Mutations in a minibinder designed against a Pontibacter DUF3823 domain-containing protein

Target sequence: MLKYSLACLLMLLAFTSCRKEPNYPIEPEIEFKRIEKFTHEPNGIKTDTLTFVIGYKDGDGNLGLRPYDSRAGATDPDSQAPFNFGSPFYNNFHLKFYEQVRQPDGSLTFEPFRGGFELQQRFPRISTDERVEPLEGEIRFKYVITALEVDPGTVLRFEAFIYDRQLPVPNKSNVVVSEPVTLLVE

Starting binder, 93 residues: SAIKELIEEIKEFLREVAPDDEDELAVADEELDEAGEEKGGVLNAIEQALFVITKLRQLLKSFVPDKIPDEEVEEIILAFKQKATKAGQKEQQ

Structure prediction before any mutation:
């Protein structure tokens, strides 16, 4: 009796684990998965190497850009309009910095870091041959920050978005917010 | 100024890395010069010099990404951050 009941339960669980193909958006959808922090002291300077881990879902496989090359710009669409040097779509990864500050009333808020500091860069194509790309995965970005720039114990939080390669106007992803990170400790 | 000397060193470095990219180098020169200008009292001299290095990082990642591996970019940037801190300290004095 119990033996057969357990077997039936296991068969039901096996049926409920049948995976269906999820619907992925044509526009990119991202998640700020985590920030990996490595605190170390190269050349005697306390340093955090941060790795921003961004999860993506993309139903049409058009994420990333090849490195810009002005010599290949006539033939490489990733170095031509709208992805040309100087375009708002030149970089496909955007990361804004926010710093936790204590207000006069004692509350803690996140304010734009150093007057609105942000980073922009390209991340490479997920697939180099235009075949069907994975519908989801991770993109990793490194940034190094030191005790020359911030005091140990500084708390930052980040906001990120990406662009795809949709033409004539690239699609912008949702904006995602990281967990806070405490710098230059541990 | 010490920060202007830092910017000239960076411009020379970019010409060693990407000598054939004259049009992009000219735009990069303008962006670096612009980054060296005071931000209306928002940044002190050390922060201003470090902001120039962040501009350099962005240029390396966007402008010459196939010439310098990503691991090496961060090492180069760390070295320039040390130079920038010294330049900012000299400027404050």

The site combined target strands (Q120, Q121, K142 to V144) with loops bearing aromatic residues (Y68, F85, Y90, F117) and charged ones (R114, E149). Binder helix 3 made most of the contacts, supported by helices 2 and 4. All structures and binding effects were computed, making them plausible estimates rather than measurements. Each candidate was built on and compared with the parent sequence, the best design up to that point, and only improvements were carried forward.

1. Following T54G, the complex was predicted to be more stable. T54 in helix 3 had rested against target F117, which glycine only grazed. Binder L59 gained contact with target F85, while contacts with target Q121 and P67 were lost. Removing the side chain may have let the helix settle more favorably. T54G entered the parent sequence.

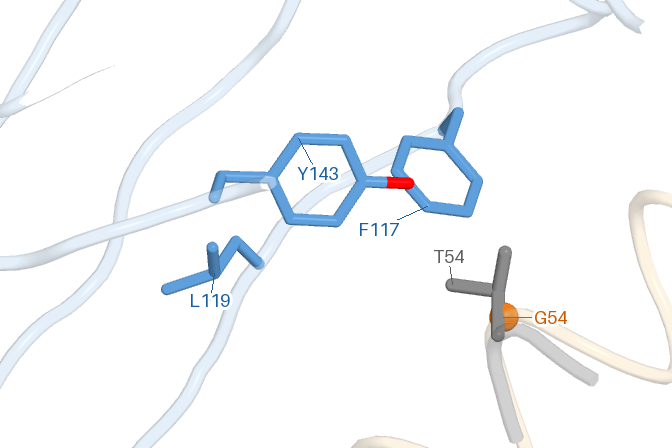
T54G, with the old side chain in gray, the new residue in orange, and target F117, L119 and Y143 in blue. Each close-up shows one of several predicted models, with close polar atoms joined by dashes; the discussion ignores those that don't recur across predictions.

2. Bearing F51L/S62G in helix 3, the binder was predicted to bind far less strongly. L51 still met target F117 but lost R114, and G62 kept the backbone hydrogen bond to target Y90 but no longer packed against it. Either loss of packing could have been responsible.

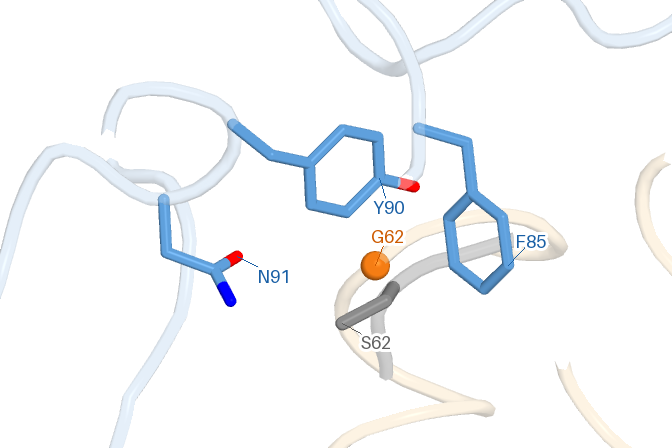
S62G beside target F85, Y90 and N91.

3. The model estimated that E31Q boosted binding. E31 in helix 2 had no lasting target contact, and glutamine merely brushed target G86. Binder K61 and P65 regained their contacts with target Q121 and P67, so the benefit of removing the charge may have been indirect. E31Q was retained.

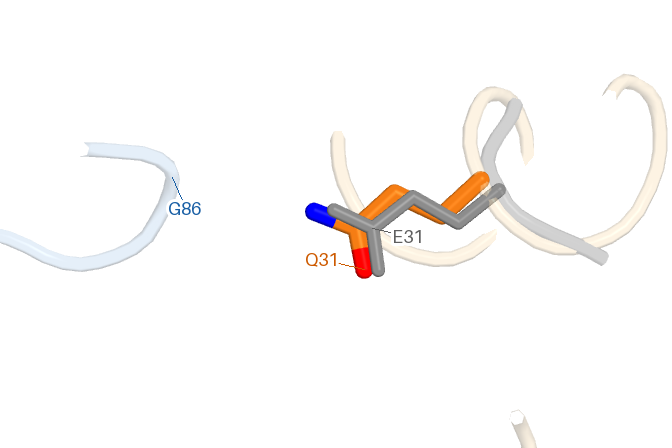
E31Q beside target G86.

4. Carrying L59Y/P65D in helix 3, the binder was expected to bind far worse than the parent sequence. The two positions still met target F85 and P67, respectively, but binder S62 lost its backbone hydrogen bond to target Y90. More polar groups may have suited these nonpolar rings poorly, although neither mutation was tested alone.

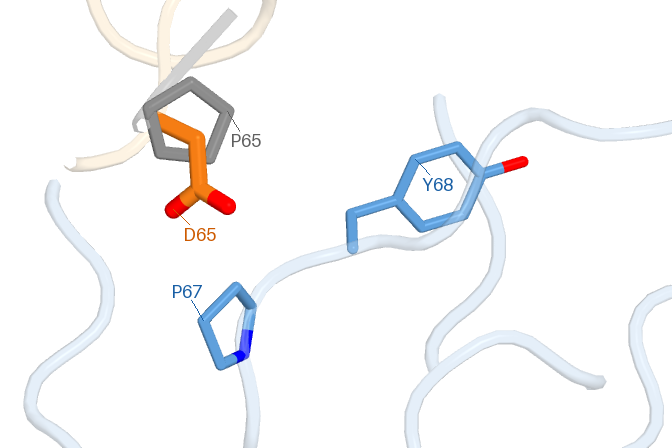
P65D beside target P67 and Y68.

5. Swapping in V27L/G54Q left a weaker predicted binder. L27 in helix 2 preserved the contact with target F85, while Q54 lay against target F117 and Y143 and hydrogen-bonded to the latter. However, binder L50 and F51 both lost target R114, suggesting that added bulk at one or both positions disturbed neighboring packing.

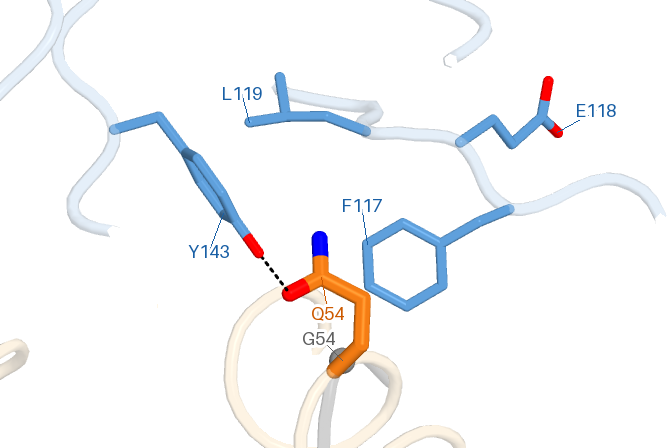
G54Q with target F117, E118, L119 and Y143.

6. Following E74R/K81M in helix 4, the modelled complex was far less stable. R74 lost the contact with target V144. M81 touched target L148 and E149 but could replace neither lysine's salt bridge to E149 nor its hydrogen bond to the V144 backbone. The binder also shifted, and either mutation could have contributed.

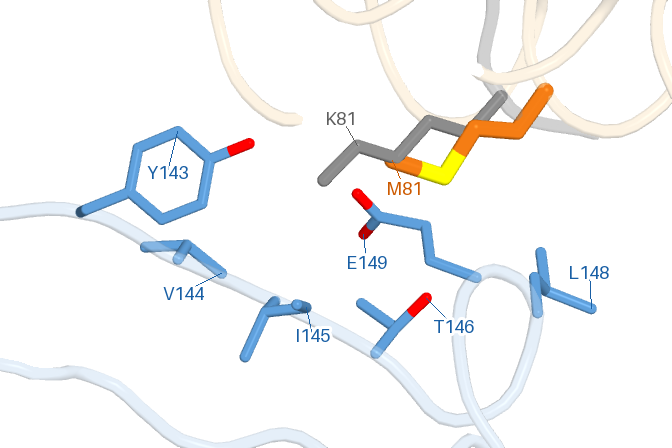
K81M with target V144, L148 and E149.

7. Bearing Q58D in helix 3, the binder was predicted to bind much less strongly. Aspartate stayed against target Q120 and even added a hydrogen bond to its backbone, while binder F51 lost target R114. The local contacts did not explain so large a decline.

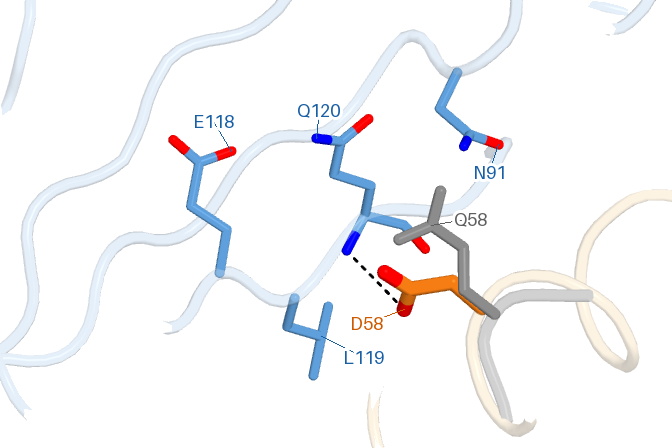
Q58D with target N91, E118, L119 and Q120.

8. The model estimated that E74K sharply diminished binding. E74 had lain against target V144, and with lysine the binder could not be placed reliably. Repulsion from nearby target K142 was a possible cause, consistent with the earlier candidate containing E74R.

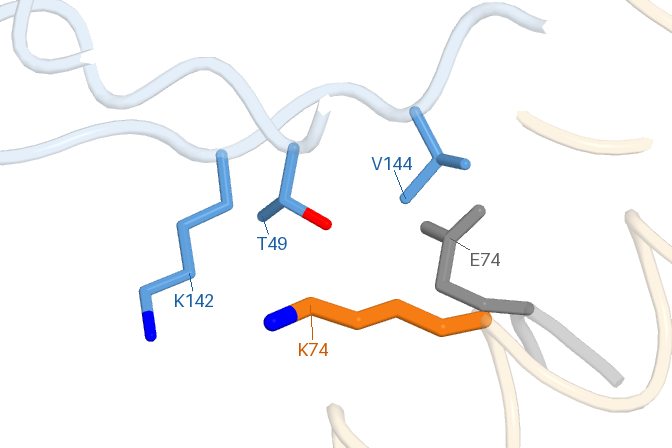
E74K with target T49, K142 and V144.

9. Carrying F51M/Q58L, the binder was expected to bind far worse than the parent sequence. M51 kept target F117 but lost R114, and L58 met target Q120 without offering a polar group. The costs of losing the ring and the amide could not be separated.

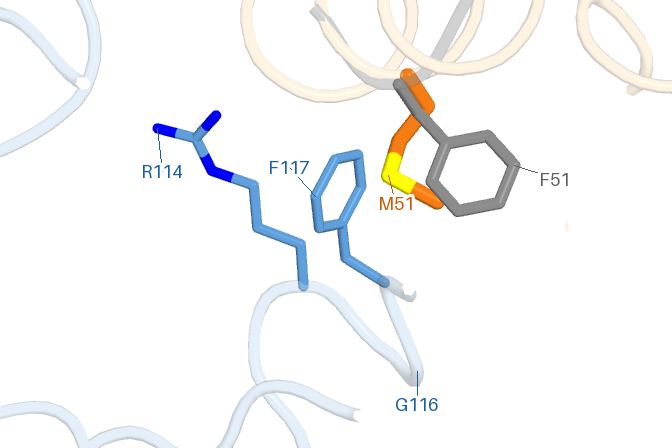
F51M with target R114, G116 and F117.

10. Swapping in K61R left a much weaker predicted binder. K61 in helix 3 had packed against target Q121, which arginine scarcely reached, and packing against target Y68 and R114 also thinned. Since the charge was preserved, lysine's slimmer shape probably mattered.

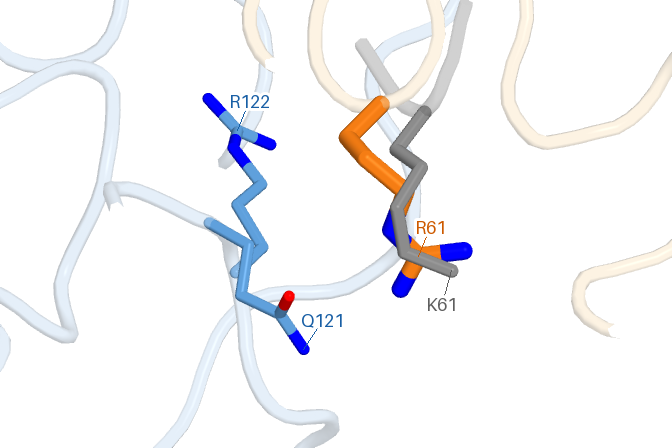
K61R beside target Q121 and R122.

11. Following Q58R, the complex was predicted to be far less stable. Glutamine had rested against target Q120, whereas arginine yielded no dependable binding arrangement. A long, positive side chain may have fitted poorly here, but there were no reliable contacts to confirm this.

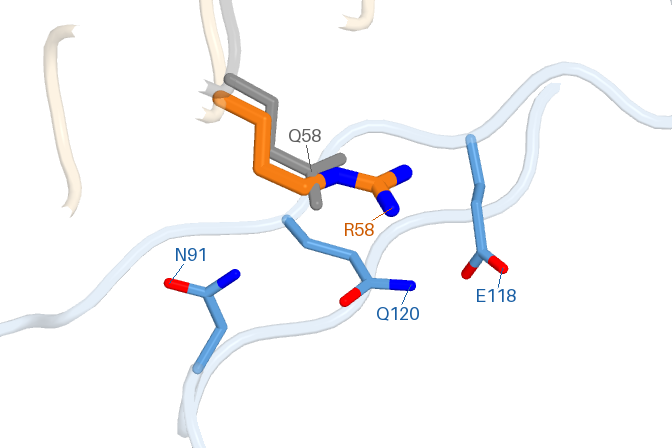
Q58R with target N91, E118 and Q120.

12. Bearing L50E/K61L in helix 3, the binder had far lower predicted affinity. L50 had packed against target R114 and E149, and K61 against target Q121, but the mutant's placement was uncertain. An acid beside E149, the loss of lysine, or both may have been responsible.

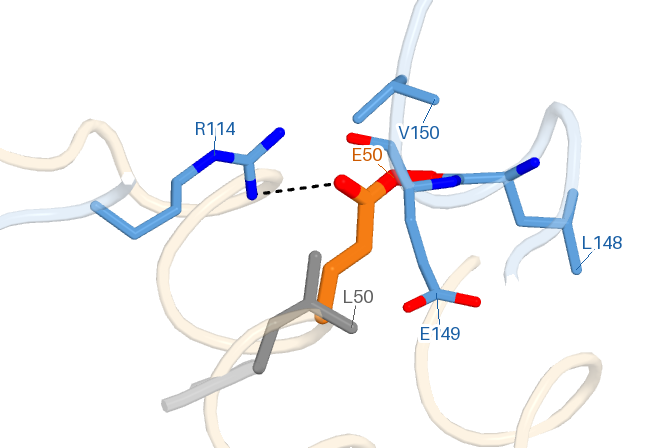
L50E with target R114, L148, E149 and V150.

13. The model estimated that R57K greatly diminished binding. Lysine at this helix 3 position still touched target Y143 but lacked arginine's hydrogen bond to the target K142 backbone, and binder L50 and F51 lost target R114. Arginine's reach and hydrogen-bonding geometry apparently supplied something that charge alone did not.

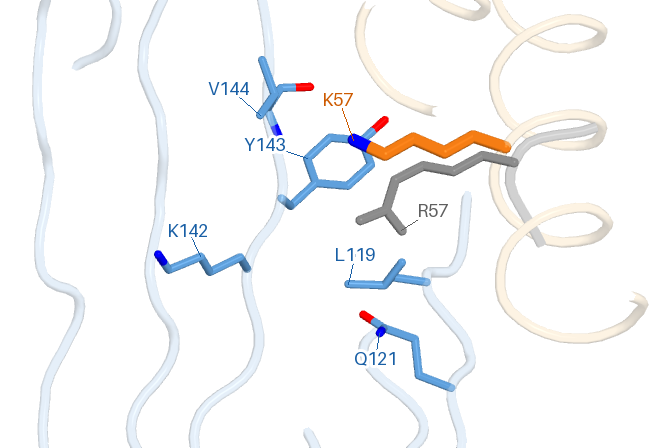
R57K with target Q121, K142 and Y143.

14. Carrying K61Q, the binder was expected to bind far worse than the parent sequence. Glutamine only skimmed target Q121 and K142, and the binder shifted. Its R57 hydrogen bond moved from the backbone of target K142 to that of V144, and its E24 lost a hydrogen bond to target Y68. Lysine may therefore have helped hold the interface in register.

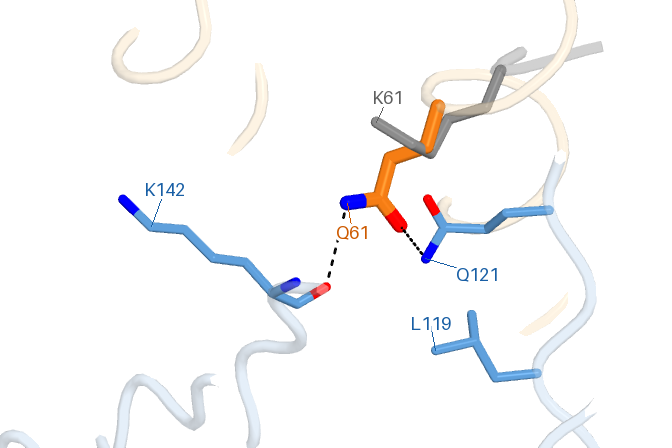
K61Q with target L119, Q121 and K142.

15. Swapping in E47D/Q58E in helix 3 left a stronger predicted binder. In the parent sequence E47 hardly reached target R114, whereas D47 packed against it and formed a salt bridge. E58 stayed against target Q120 and, unlike aspartate, preserved glutamine's length. The salt bridge plausibly helped, but neither mutation was isolated. Both were retained.

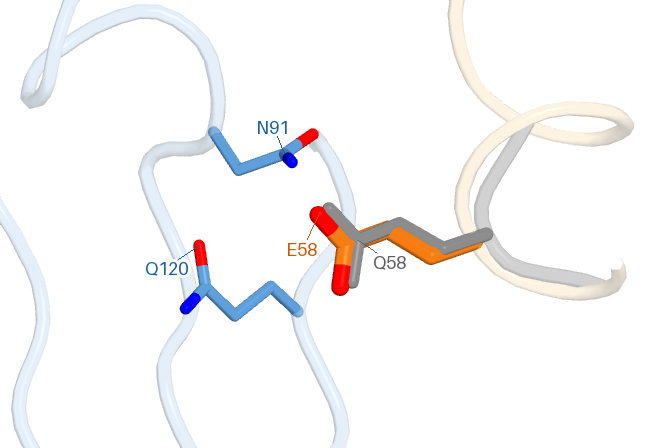
Q58E beside target N91 and Q120.

16. Following K4Q/K39F, the modelled complex was far less stable. Position 4 in helix 1 had no persistent target contact before or after. In a binder loop, F39 packed against target G115, which lysine had only grazed. Binder S62 lost target F85, but hydrogen bonds to target N91 appeared, leaving the decline largely unexplained.

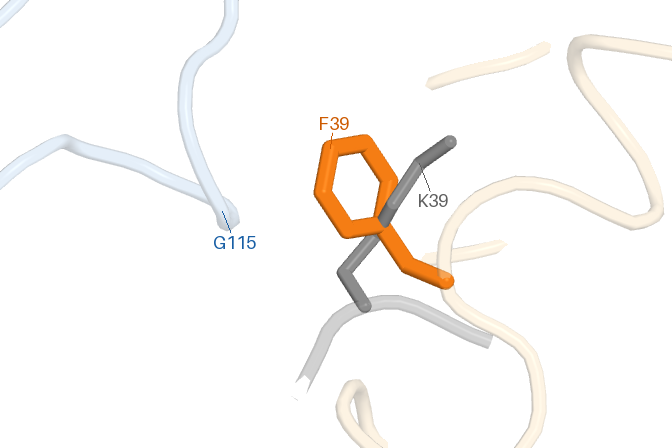
K39F beside target G115.

17. Bearing F51V, the binder was predicted to bind less strongly. Valine kept the contact with target R114 but lost F117. Leucine and methionine had done the reverse, suggesting that spanning both required the larger aromatic ring.

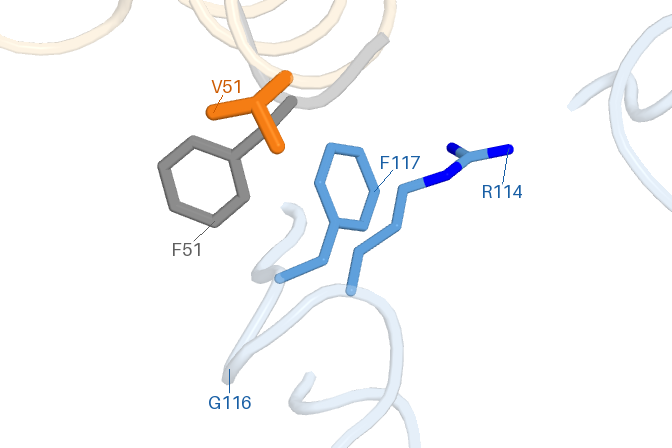
F51V with target R114, G116 and F117.

The best design was candidate 15, carrying E31Q/E47D/T54G/Q58E. It was predicted to bind far better than the starting binder, and its interface was modelled with confidence.

Final sequence: SAIKELIEEIKEFLREVAPDDEDELAVADEQLDEAGEEKGGVLNAIDQALFVIGKLRELLKSFVPDKIPDEEVEEIILAFKQKATKAGQKEQQ

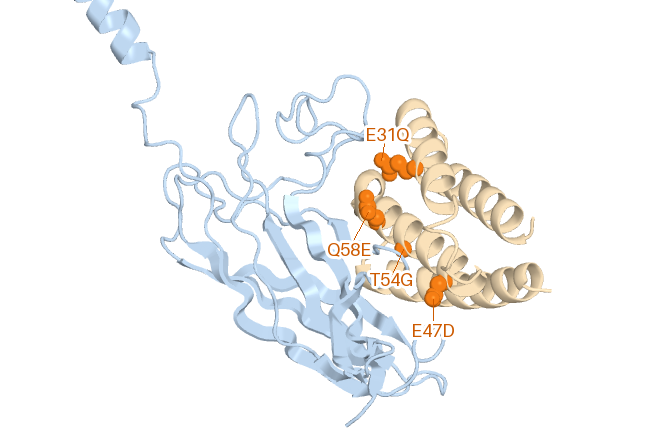
The final complex, with the target in pale blue, the binder in pale orange, and side chains that differ from the start as orange spheres.

Against this target, the predictions favored a binder anchored by helix 3: aspartate at 47 and leucine at 50 against target R114, phenylalanine at 51 spanning target R114 and F117, and arginine at 57 reaching the target K142 backbone. They also favored glycine at 54, glutamate or glutamine at 58, lysine at 61 and neutral glutamine at 31. Binder V27, L59 and F63 gave target F85 nonpolar partners, while binder D21, E24 and S62 hydrogen-bonded to target S70, Y68 and Y90, respectively. In helix 4, E74 lay against target V144 and K81 paired with target E149. The predictions disfavored positive charge at 58 or 74, shortening 58 to aspartate, removing the ring at 51, and even conservative exchanges between lysine and arginine at 57 and 61.